A phenylalanine on one strand of the target, a bacterial adenylate cyclase, offered a broad aromatic face to a 93-residue minibinder. The surrounding site combined greasy strand and helix surfaces with charged side chains. Nothing was measured: every structure and outcome here came from a predictive model.

Target sequence: MSIEIERRFLLANNDWRALAGVPQILRQGYLKVDKACSIRVRISGSQAWLTLKGYLSDVSRSEFEYQIPLADAEAILSGLCPFKLEKYRYTVSYQGFTFEIDEYLGENAPLVVAELELPDEDTPYPRPAWLGEEITSHGHYTNAYLSKHPYSSWPPAQS

Starting binder: HHEEEDEVIDVDLEAHLRRLAAKMSDREADRLLDRLIEILERVIKRVEEYIRERGDDRGFREVVRQLKEWLELLRRMREERKRGKGGHGDDRR

In silico complex, binder last:
């Protein structure tokens, strides 16, 4: 079990793309989500995991994660997870920090979200020019929400 | 503040598991159920250890209850499959 402390952001522009490496494709689906926890399966390449995340605060989660055989994950994802999403995950290093930038696919395109994991909630971090509005507390941008209410179905943006 | 985080996903796990198992060979289905049982047992053990060490100021006892309900379901399904095979084959040797 680990504690995940994470801030999440929209992107202000595409300049991060020149800094990013080759992305991983992530395929994931949800078995259960409520106020206390979420349970998901995620597949990346030949590896797969079952993950329980427990809510702690807007910025933190407890995480219990177990690697599982790929064949089991494929069966779970296709048969037990009616709500799914796919995304590319890029990694960008900036001033000693690592941003994970998720480019959503399918019905969640063209949403892009940057994630920054921190050692504690109060860690100062840099703000590259391509980093946009912080959305850590915005529940609509969680993967669980997006799997059931895809970005393409949202009302048009106000600006 | 959690208005936007009221999302609920509550898959009818039993119905989906039964449908999935029906599409697999008996060996594949049994293996999947055994794997899921093992994983849930490990997760439950880890969460319970955390509660013992740190207390339950974060609601993890409710998480444990939910996982135990799933574990009981999986065990029942696995037992049904064992009885079905024994009753079907009648291999009392």
């Amino acid at each position: 079990m680990s504690i995940e402390i994470e801030r999440r952001f929209l992107l202000a522009n595409n300049d991060w793309r020149a800094l990013a490496g080759v992305p991983q494709i992530l395929r994931q689906g949800y078995l259960k989500v409520d106020k206390a926890c979420s349970i998901r399966v995620r597949i990346s390449g030949s590896q797969a995991w079952l993950t329980l995340k427990g809510y702690l605060s807007d910025v933190s989660r407890s995480e219990f994660e177990y690697q599982i055989p790929l064949a089991d994950a494929e069966a779970i994802l296709s048969g037990l997870c009616p709500f799914k999403l796919e995304k590319y995950r890029y990694t960008v290093s900036y001033q000693g920090f690592t941003f994970e930038i998720d480019e959503y696919l399918g019905e969640n395109a063209p949403l892009v979200v940057a994630e920054l994991e921190l050692p504690d909630e109060d860690t100062p971090y840099p703000r590259p020019a391509w980093l946009g509005e912080e959305i850590t507390s915005h529940g609509h941008y969680t993967n669980a929400y997006l799997s059931k209410h895809p970005y393409s179905s949202w009302p048009p943006a106000q600006s | 503040h959690h208005e936007e985080e009221d999302e609920v996903i509550d898959v009818d796990l039993e119905a989906h598991l039964r449908r999935l198992a029906a599409k697999m060979s008996d060996r594949e289905a049994d293996r999947l159920l055994d794997r899921l049982i093992e994983i849930l047992e490990r997760v439950i053990k880890r969460v319970e250890e955390y509660i013992r060490e740190r207390g339950d100021d974060r609601g993890f006892r409710e998480v444990v209850r939910q996982l135990k309900e799933w574990l009981e379901l999986l065990r029942r399904m696995r037992e049904e499959r064992k009885r079905g095979k024994g009753g079907h084959g009648d291999d009392r040797r």

The binder's opening loop ran alongside target Val33 and Lys148. Its first helix lay on target Leu80, its second stretched from target Asp72 to that phenylalanine, Phe64, and its third covered target Ile39 and Leu52.

## Mutant 1

With L13V, L20P and Q66W, computed binding stayed about level, and the starting binder remained the best design so far. Val13 still touched target Leu80, whereas Pro20 gave up leucine's packing on that target helix. Trp66 kept target Lys32 and reached Ile39. The binder shifted, and its Leu32 moved onto target Ala75 and Leu80, perhaps compensating.

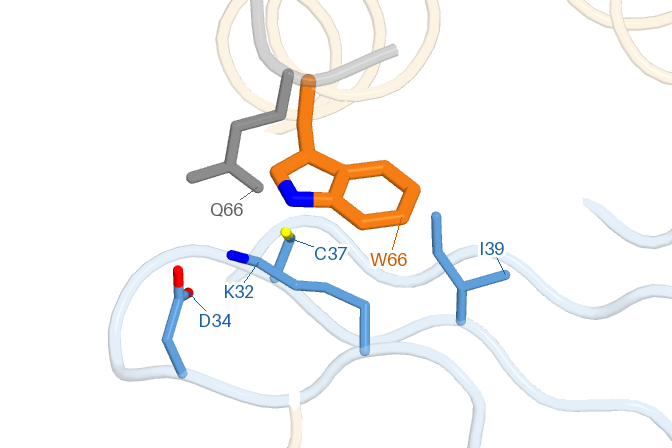
Q66W near target Lys32 and Ile39, with the old side chain gray, the new one orange and target residues blue. These views use one predicted model apiece and draw its polar contacts as dashes; the description keeps to bonds found in a majority of the models.

## Mutant 2

H2V and I9A made little difference to computed binding and were not kept. Position 2 had no lasting contact either way. Ile9 had nestled among target Tyr30, Lys32, Val33 and Phe83, with a backbone hydrogen bond to Val33; alanine only grazed target Lys148. In the altered pose, new packing by binder Leu36 may have offset the loss.

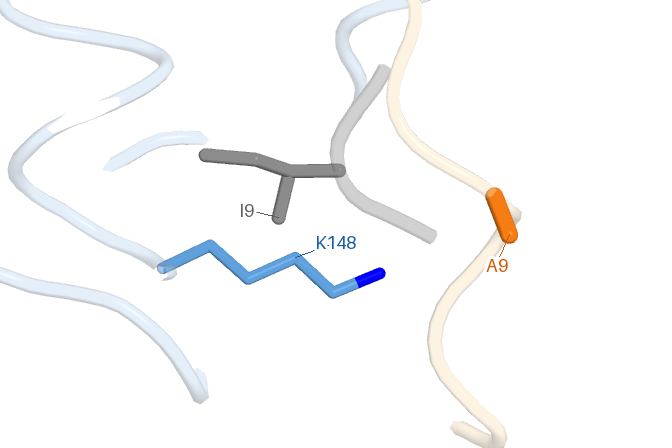
I9A near target Lys148, with the old binder laid onto the new pose.

## Mutant 3

E4S and V47K made the design far less likely to bind, by the model, which could no longer place it reliably. Binder Glu4 had no regular partner, but Val47 had rested on target Phe64. Burying a charge there is a plausible, unproven cause.

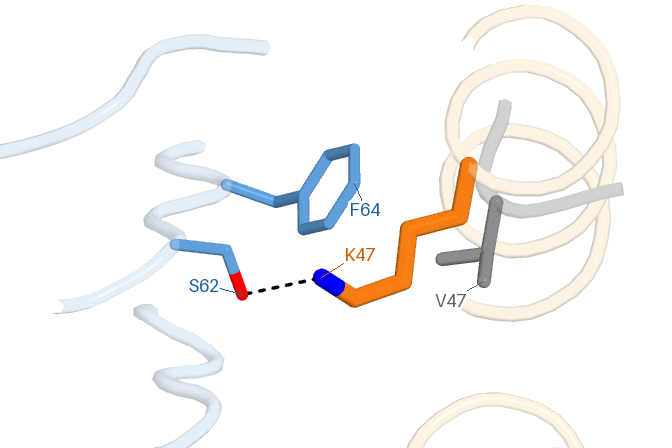
V47K beside target Ser62 and Phe64.

## Mutant 4

Computed binding fell sharply with R35L and Q66N. No dependable pose emerged. Binder Arg35 had formed a salt bridge with target Asp72, which leucine cannot do, and asparagine offered less reach than the glutamine that had touched target Lys32. Either loss could have mattered.

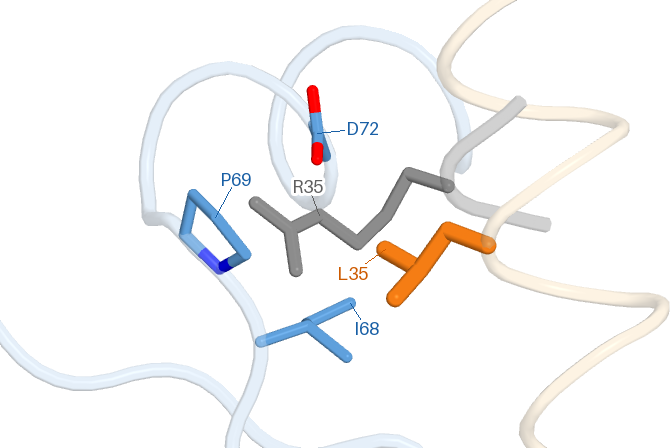
R35L near target Ile68, Pro69 and Asp72.

## Mutant 5

D6W and L13W lowered computed binding. Trp6 lost aspartate's faint contact with target Lys35, and Trp13 only brushed target Leu80, where leucine had packed. Binder Asp10 also lost its salt bridge to target Lys32. Since valine had been tolerated at 13, tryptophan may have been too bulky.

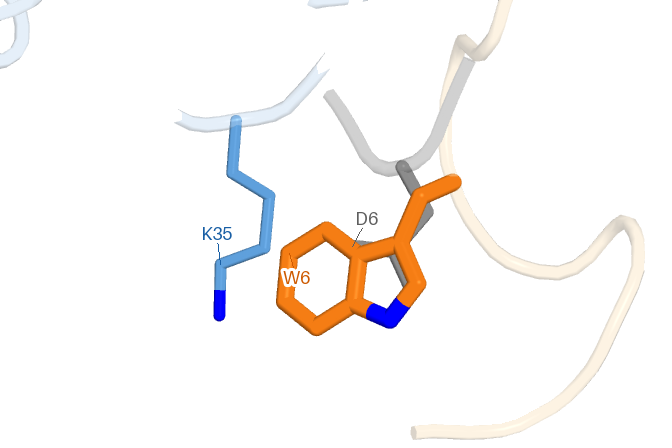
D6W near target Lys35.

## Mutant 6

The swaps E4Y, E5K and L36I sent computed binding far down. Neither glutamate had engaged the target. Tyr4 gained packing and a hydrogen bond with target His140, Lys5 stayed free, and Ile36 sat more closely on target Ile76 than leucine had. Binder Ile9 left target Tyr30, but the contacts hardly explain so large a drop.

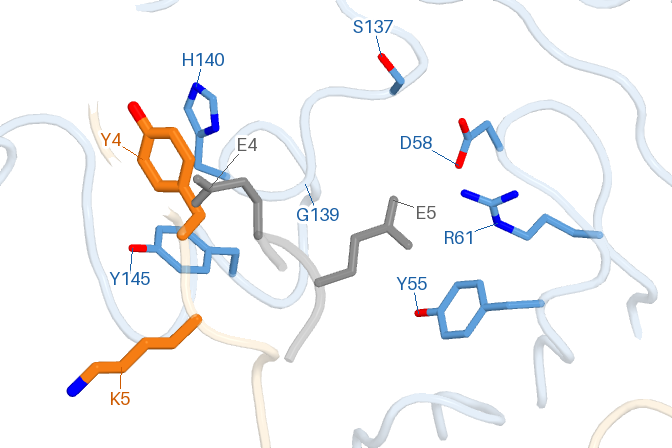
E4Y and E5K near target Arg61, His140 and Tyr145.

## Mutant 7

Carrying V11A, R46Q and R58S, this mutant was less likely to bind, by the model. Ala11 lost valine's packing on target Leu31 and Pro82, Ser58 lost target Leu56, and Gln46 traded target Phe64 for Tyr66. The binder moved, and its loop lost backbone hydrogen bonds to target Val33 and Lys148. Shorter side chains probably loosened the fit.

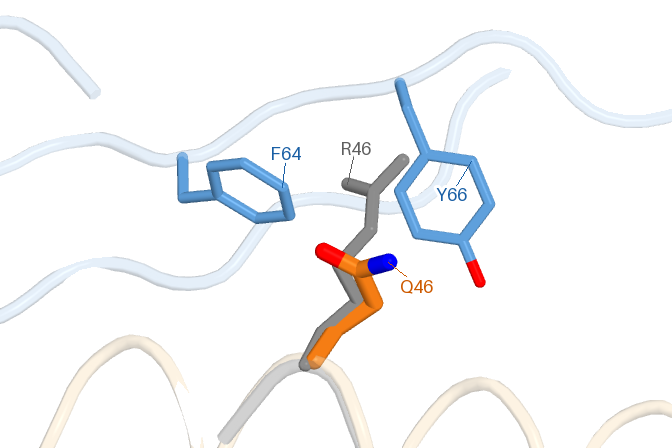
R46Q near target Phe64 and Tyr66, with the old binder laid onto the new pose.

## Mutant 8

I9L together with L67D brought a steep fall in computed binding. The binder's position became uncertain. Leucine preserved the greasy character of Ile9 while changing its shape. Asp67 put a charge where leucine had met target Leu52, making it the likelier culprit, since a carboxylate is costly to bury.

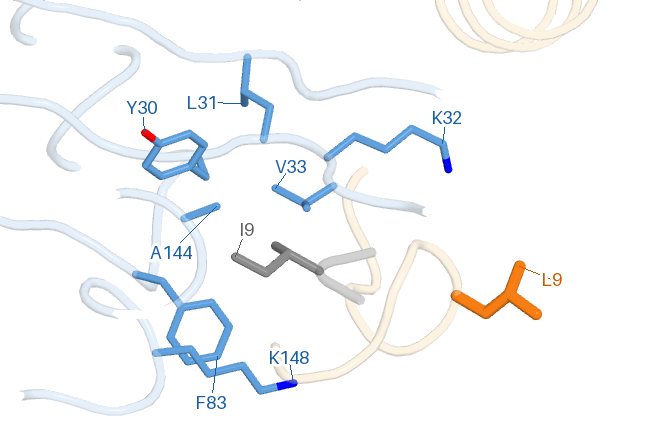
I9L near target Tyr30, Val33 and Phe83, with the mutant laid onto the earlier design's pose.

## Mutant 9

Computed binding went down with L17E, Y50F and L67Q. Glu17 abandoned target Leu80, while Phe50 touched target Met1 as tyrosine had. Gln67 kept target Leu52 and added Ile39 as the pose changed. Its amide, like the charge at 17, probably suited these nonpolar surfaces poorly.

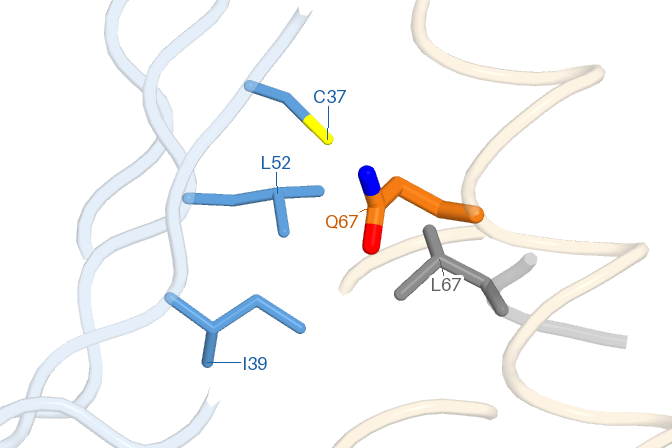
L67Q beside target Cys37, Ile39 and Leu52.

## Mutant 10

E7D, R46A and V47F left the design less likely to bind, by the model. Asp7 still touched target Tyr145 but lost glutamate's salt bridge to Lys148 and hydrogen bond to His149, presumably for lack of reach. Ala46 exchanged target Phe64 for Tyr66, while Phe47 kept Phe64 and added Leu52. The binder's first helix lost packing on target Leu80 as the pose moved.

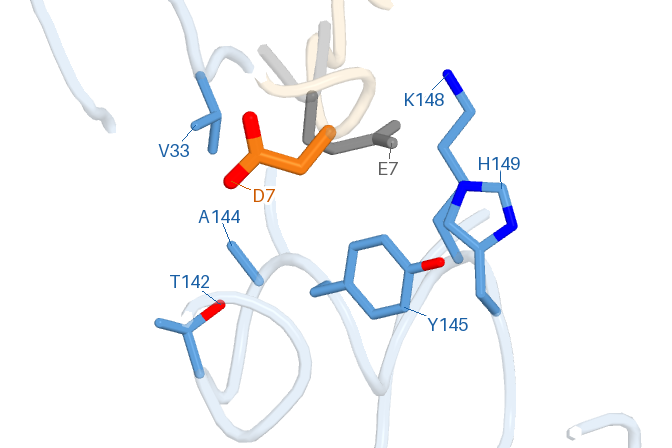
E7D near target Tyr145, Lys148 and His149.

## Mutant 11

V8E, L20F and Y50K raised computed binding, and this mutant became the best design so far. Glu8 retained the backbone hydrogen bond to target Lys148 and added packing on Asp34. Phe20 moved from target Ala75, Gly79 and Leu80 to Ser78. Lys50 left target Met1 for Phe64, where a long chain can lie on the ring with its charge exposed. The whole binder resettled, so no single swap can be credited.

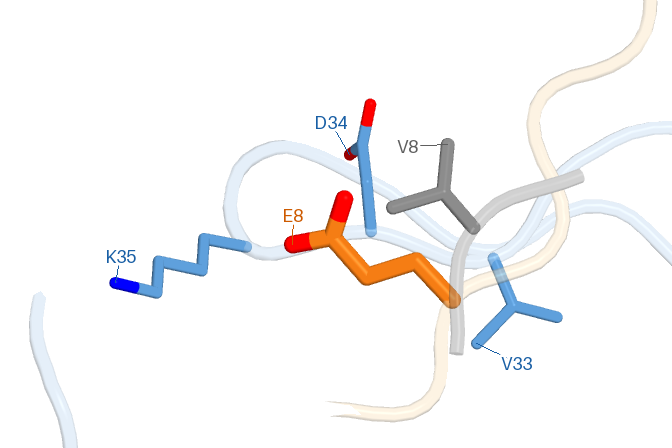
V8E beside target Val33, Asp34 and Lys35.

## Mutant 12

With R35N and R46L, the design was far less likely to bind, by the model. Binder Arg35 had by now lain on target Ala71 and Ala75; asparagine scarcely reached Ala75. Leu46 kept target Tyr66 but lost Phe64. As with earlier swaps at both positions, arginine's length may have been missed.

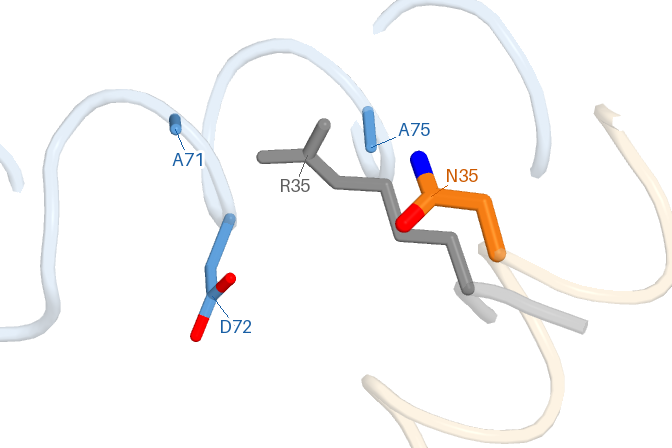
R35N near target Ala71, Asp72 and Ala75.

## Mutant 13

A large drop in computed binding followed I9L, L36E and I39V. Leu9 kept most of isoleucine's contacts, and Val39 still met target Asp72 and Ile76. Glu36 lost target Gly79 and brought a charge against Ala75 and Leu80, a probable penalty. The shifted binder also lost hydrogen bonds to target Lys148 and His149.

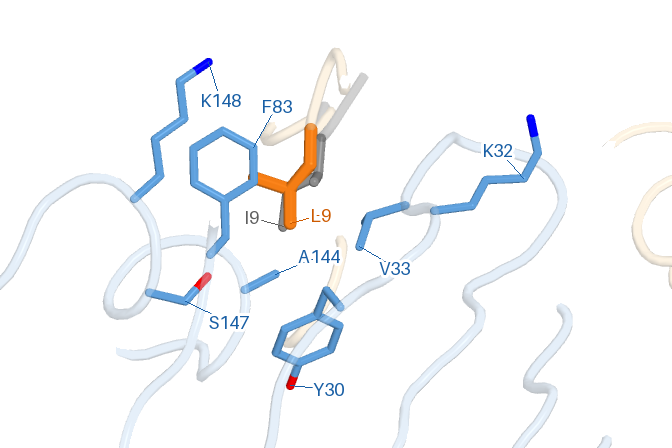
I9L among target Tyr30, Val33, Phe83 and Lys148.

## Mutant 14

L17K, R46N and R58S cut computed binding severely. The model found no trustworthy placement. Binder Leu17 had lain on target Gly79 and Arg46 across Phe64 and Tyr66, while Arg58 had only skimmed target Leu56. Charging position 17 and shortening 46 both echoed earlier declines, though their effects could not be separated.

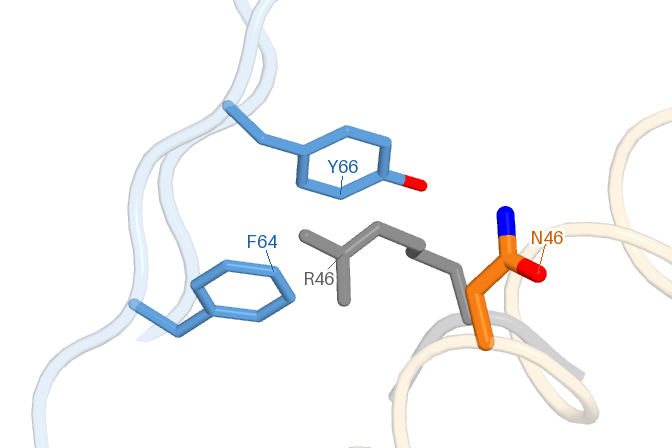
R46N near target Phe64 and Tyr66, with the mutant laid onto the earlier design's pose.

## Mutant 15

The pair V11W and I39A reduced computed binding. Trp11 kept target Pro82 but exchanged Phe83 for Leu80. Ala39 retained isoleucine's partners, target Asp72 and Ile76, with less surface to offer. Given the earlier alanine at 11, valine may have been about the size that fitted.

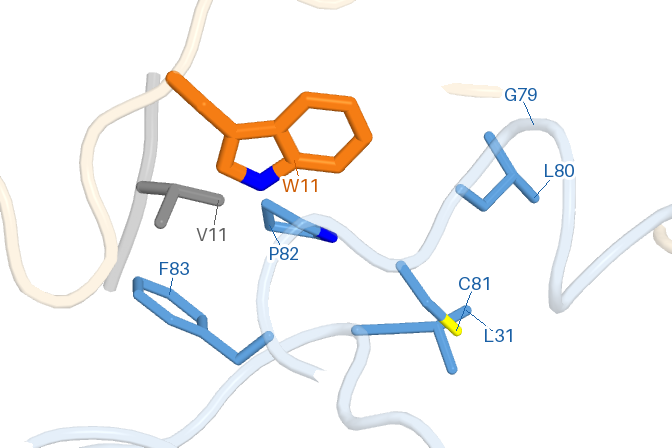
V11W near target Leu80, Pro82 and Phe83.

## Mutant 16

With F20M and F60L, computed binding went up, making this the best design so far. Met20 touched target Ser78 as phenylalanine had. Leu60 kept target Phe64 but released Ser62 and Glu63. Meanwhile binder Val47 gained packing on Phe64, Asp57 hydrogen-bonded to target Ser62, and Arg65 no longer crowded the like-charged target Lys32. Smaller side chains may have allowed closer seating.

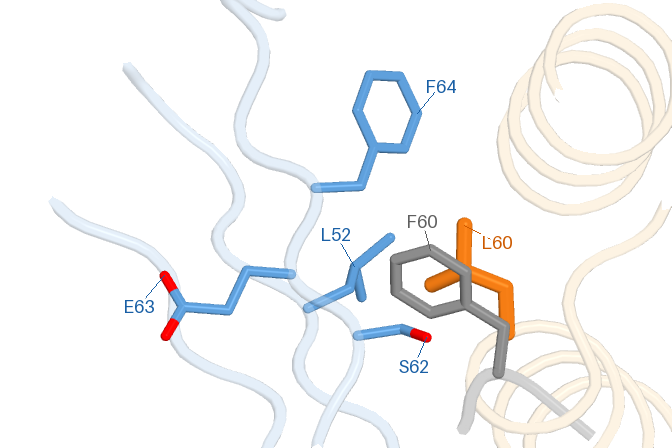
F60L near target Ser62, Glu63 and Phe64.

## Mutant 17

D6G and V43A left computed binding essentially unchanged and were not carried forward. Position 6 stayed off the target. Ala43 only grazed target Leu50, where valine had packed, and Tyr66. New salt bridges from binder Glu3 to target Arg42 and Arg89 may have balanced this.

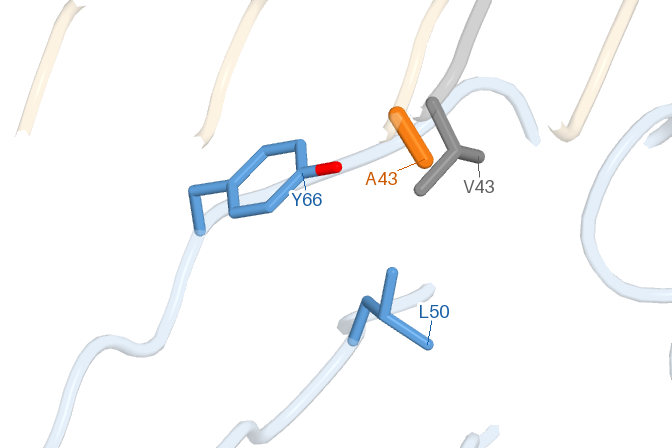
V43A near target Leu50 and Tyr66.

## What the target wants

Mutant 16 was the best overall, differing from the start by V8E, L20M, Y50K and F60L. By the model, it had a confident interface and was far more likely to bind.

Final binder: HHEEEDEEIDVDLEAHLRRMAAKMSDREADRLLDRLIEILERVIKRVEEKIRERGDDRGLREVVRQLKEWLELLRRMREERKRGKGGHGDDRR

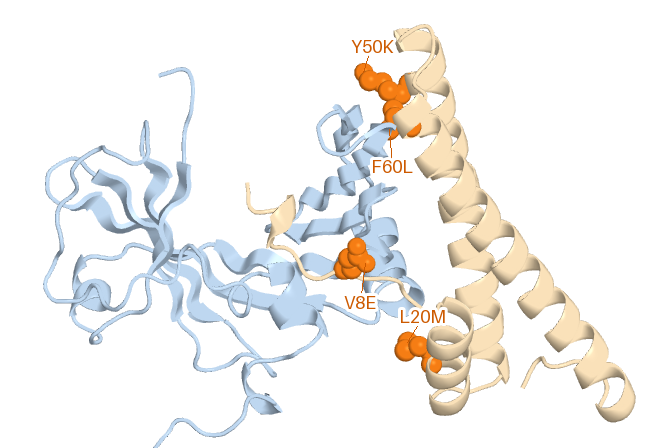
The final complex, with the target pale blue, the binder pale orange and side chains that differ from the start as orange spheres.

Because swaps always came in groups, these preferences are inferences. The predictions favored surrounding target Phe64 with compact nonpolar residues at binder positions 47 and 60 and long basic ones at 46 and 50. On the target helix, they favored aliphatic side chains at binder positions 13, 17, 36 and 39, with Arg35 reaching target Asp72. Position 20 tolerated variety.

In the binder's loop, the predictions favored Glu7 and Asp10 paired with target Lys148 and Lys32, and a modest hydrophobe at 11. Ile9 packed well, though one mutant managed with alanine. On the third helix, Trp70 covered target Leu31 and Ile39 but was never varied, and position 67 fared best as leucine.

The predictions argued against charges at binder positions 17, 36, 47 and 67, tryptophan at 11 or 13, and shortening Glu7, Arg35 or Arg46.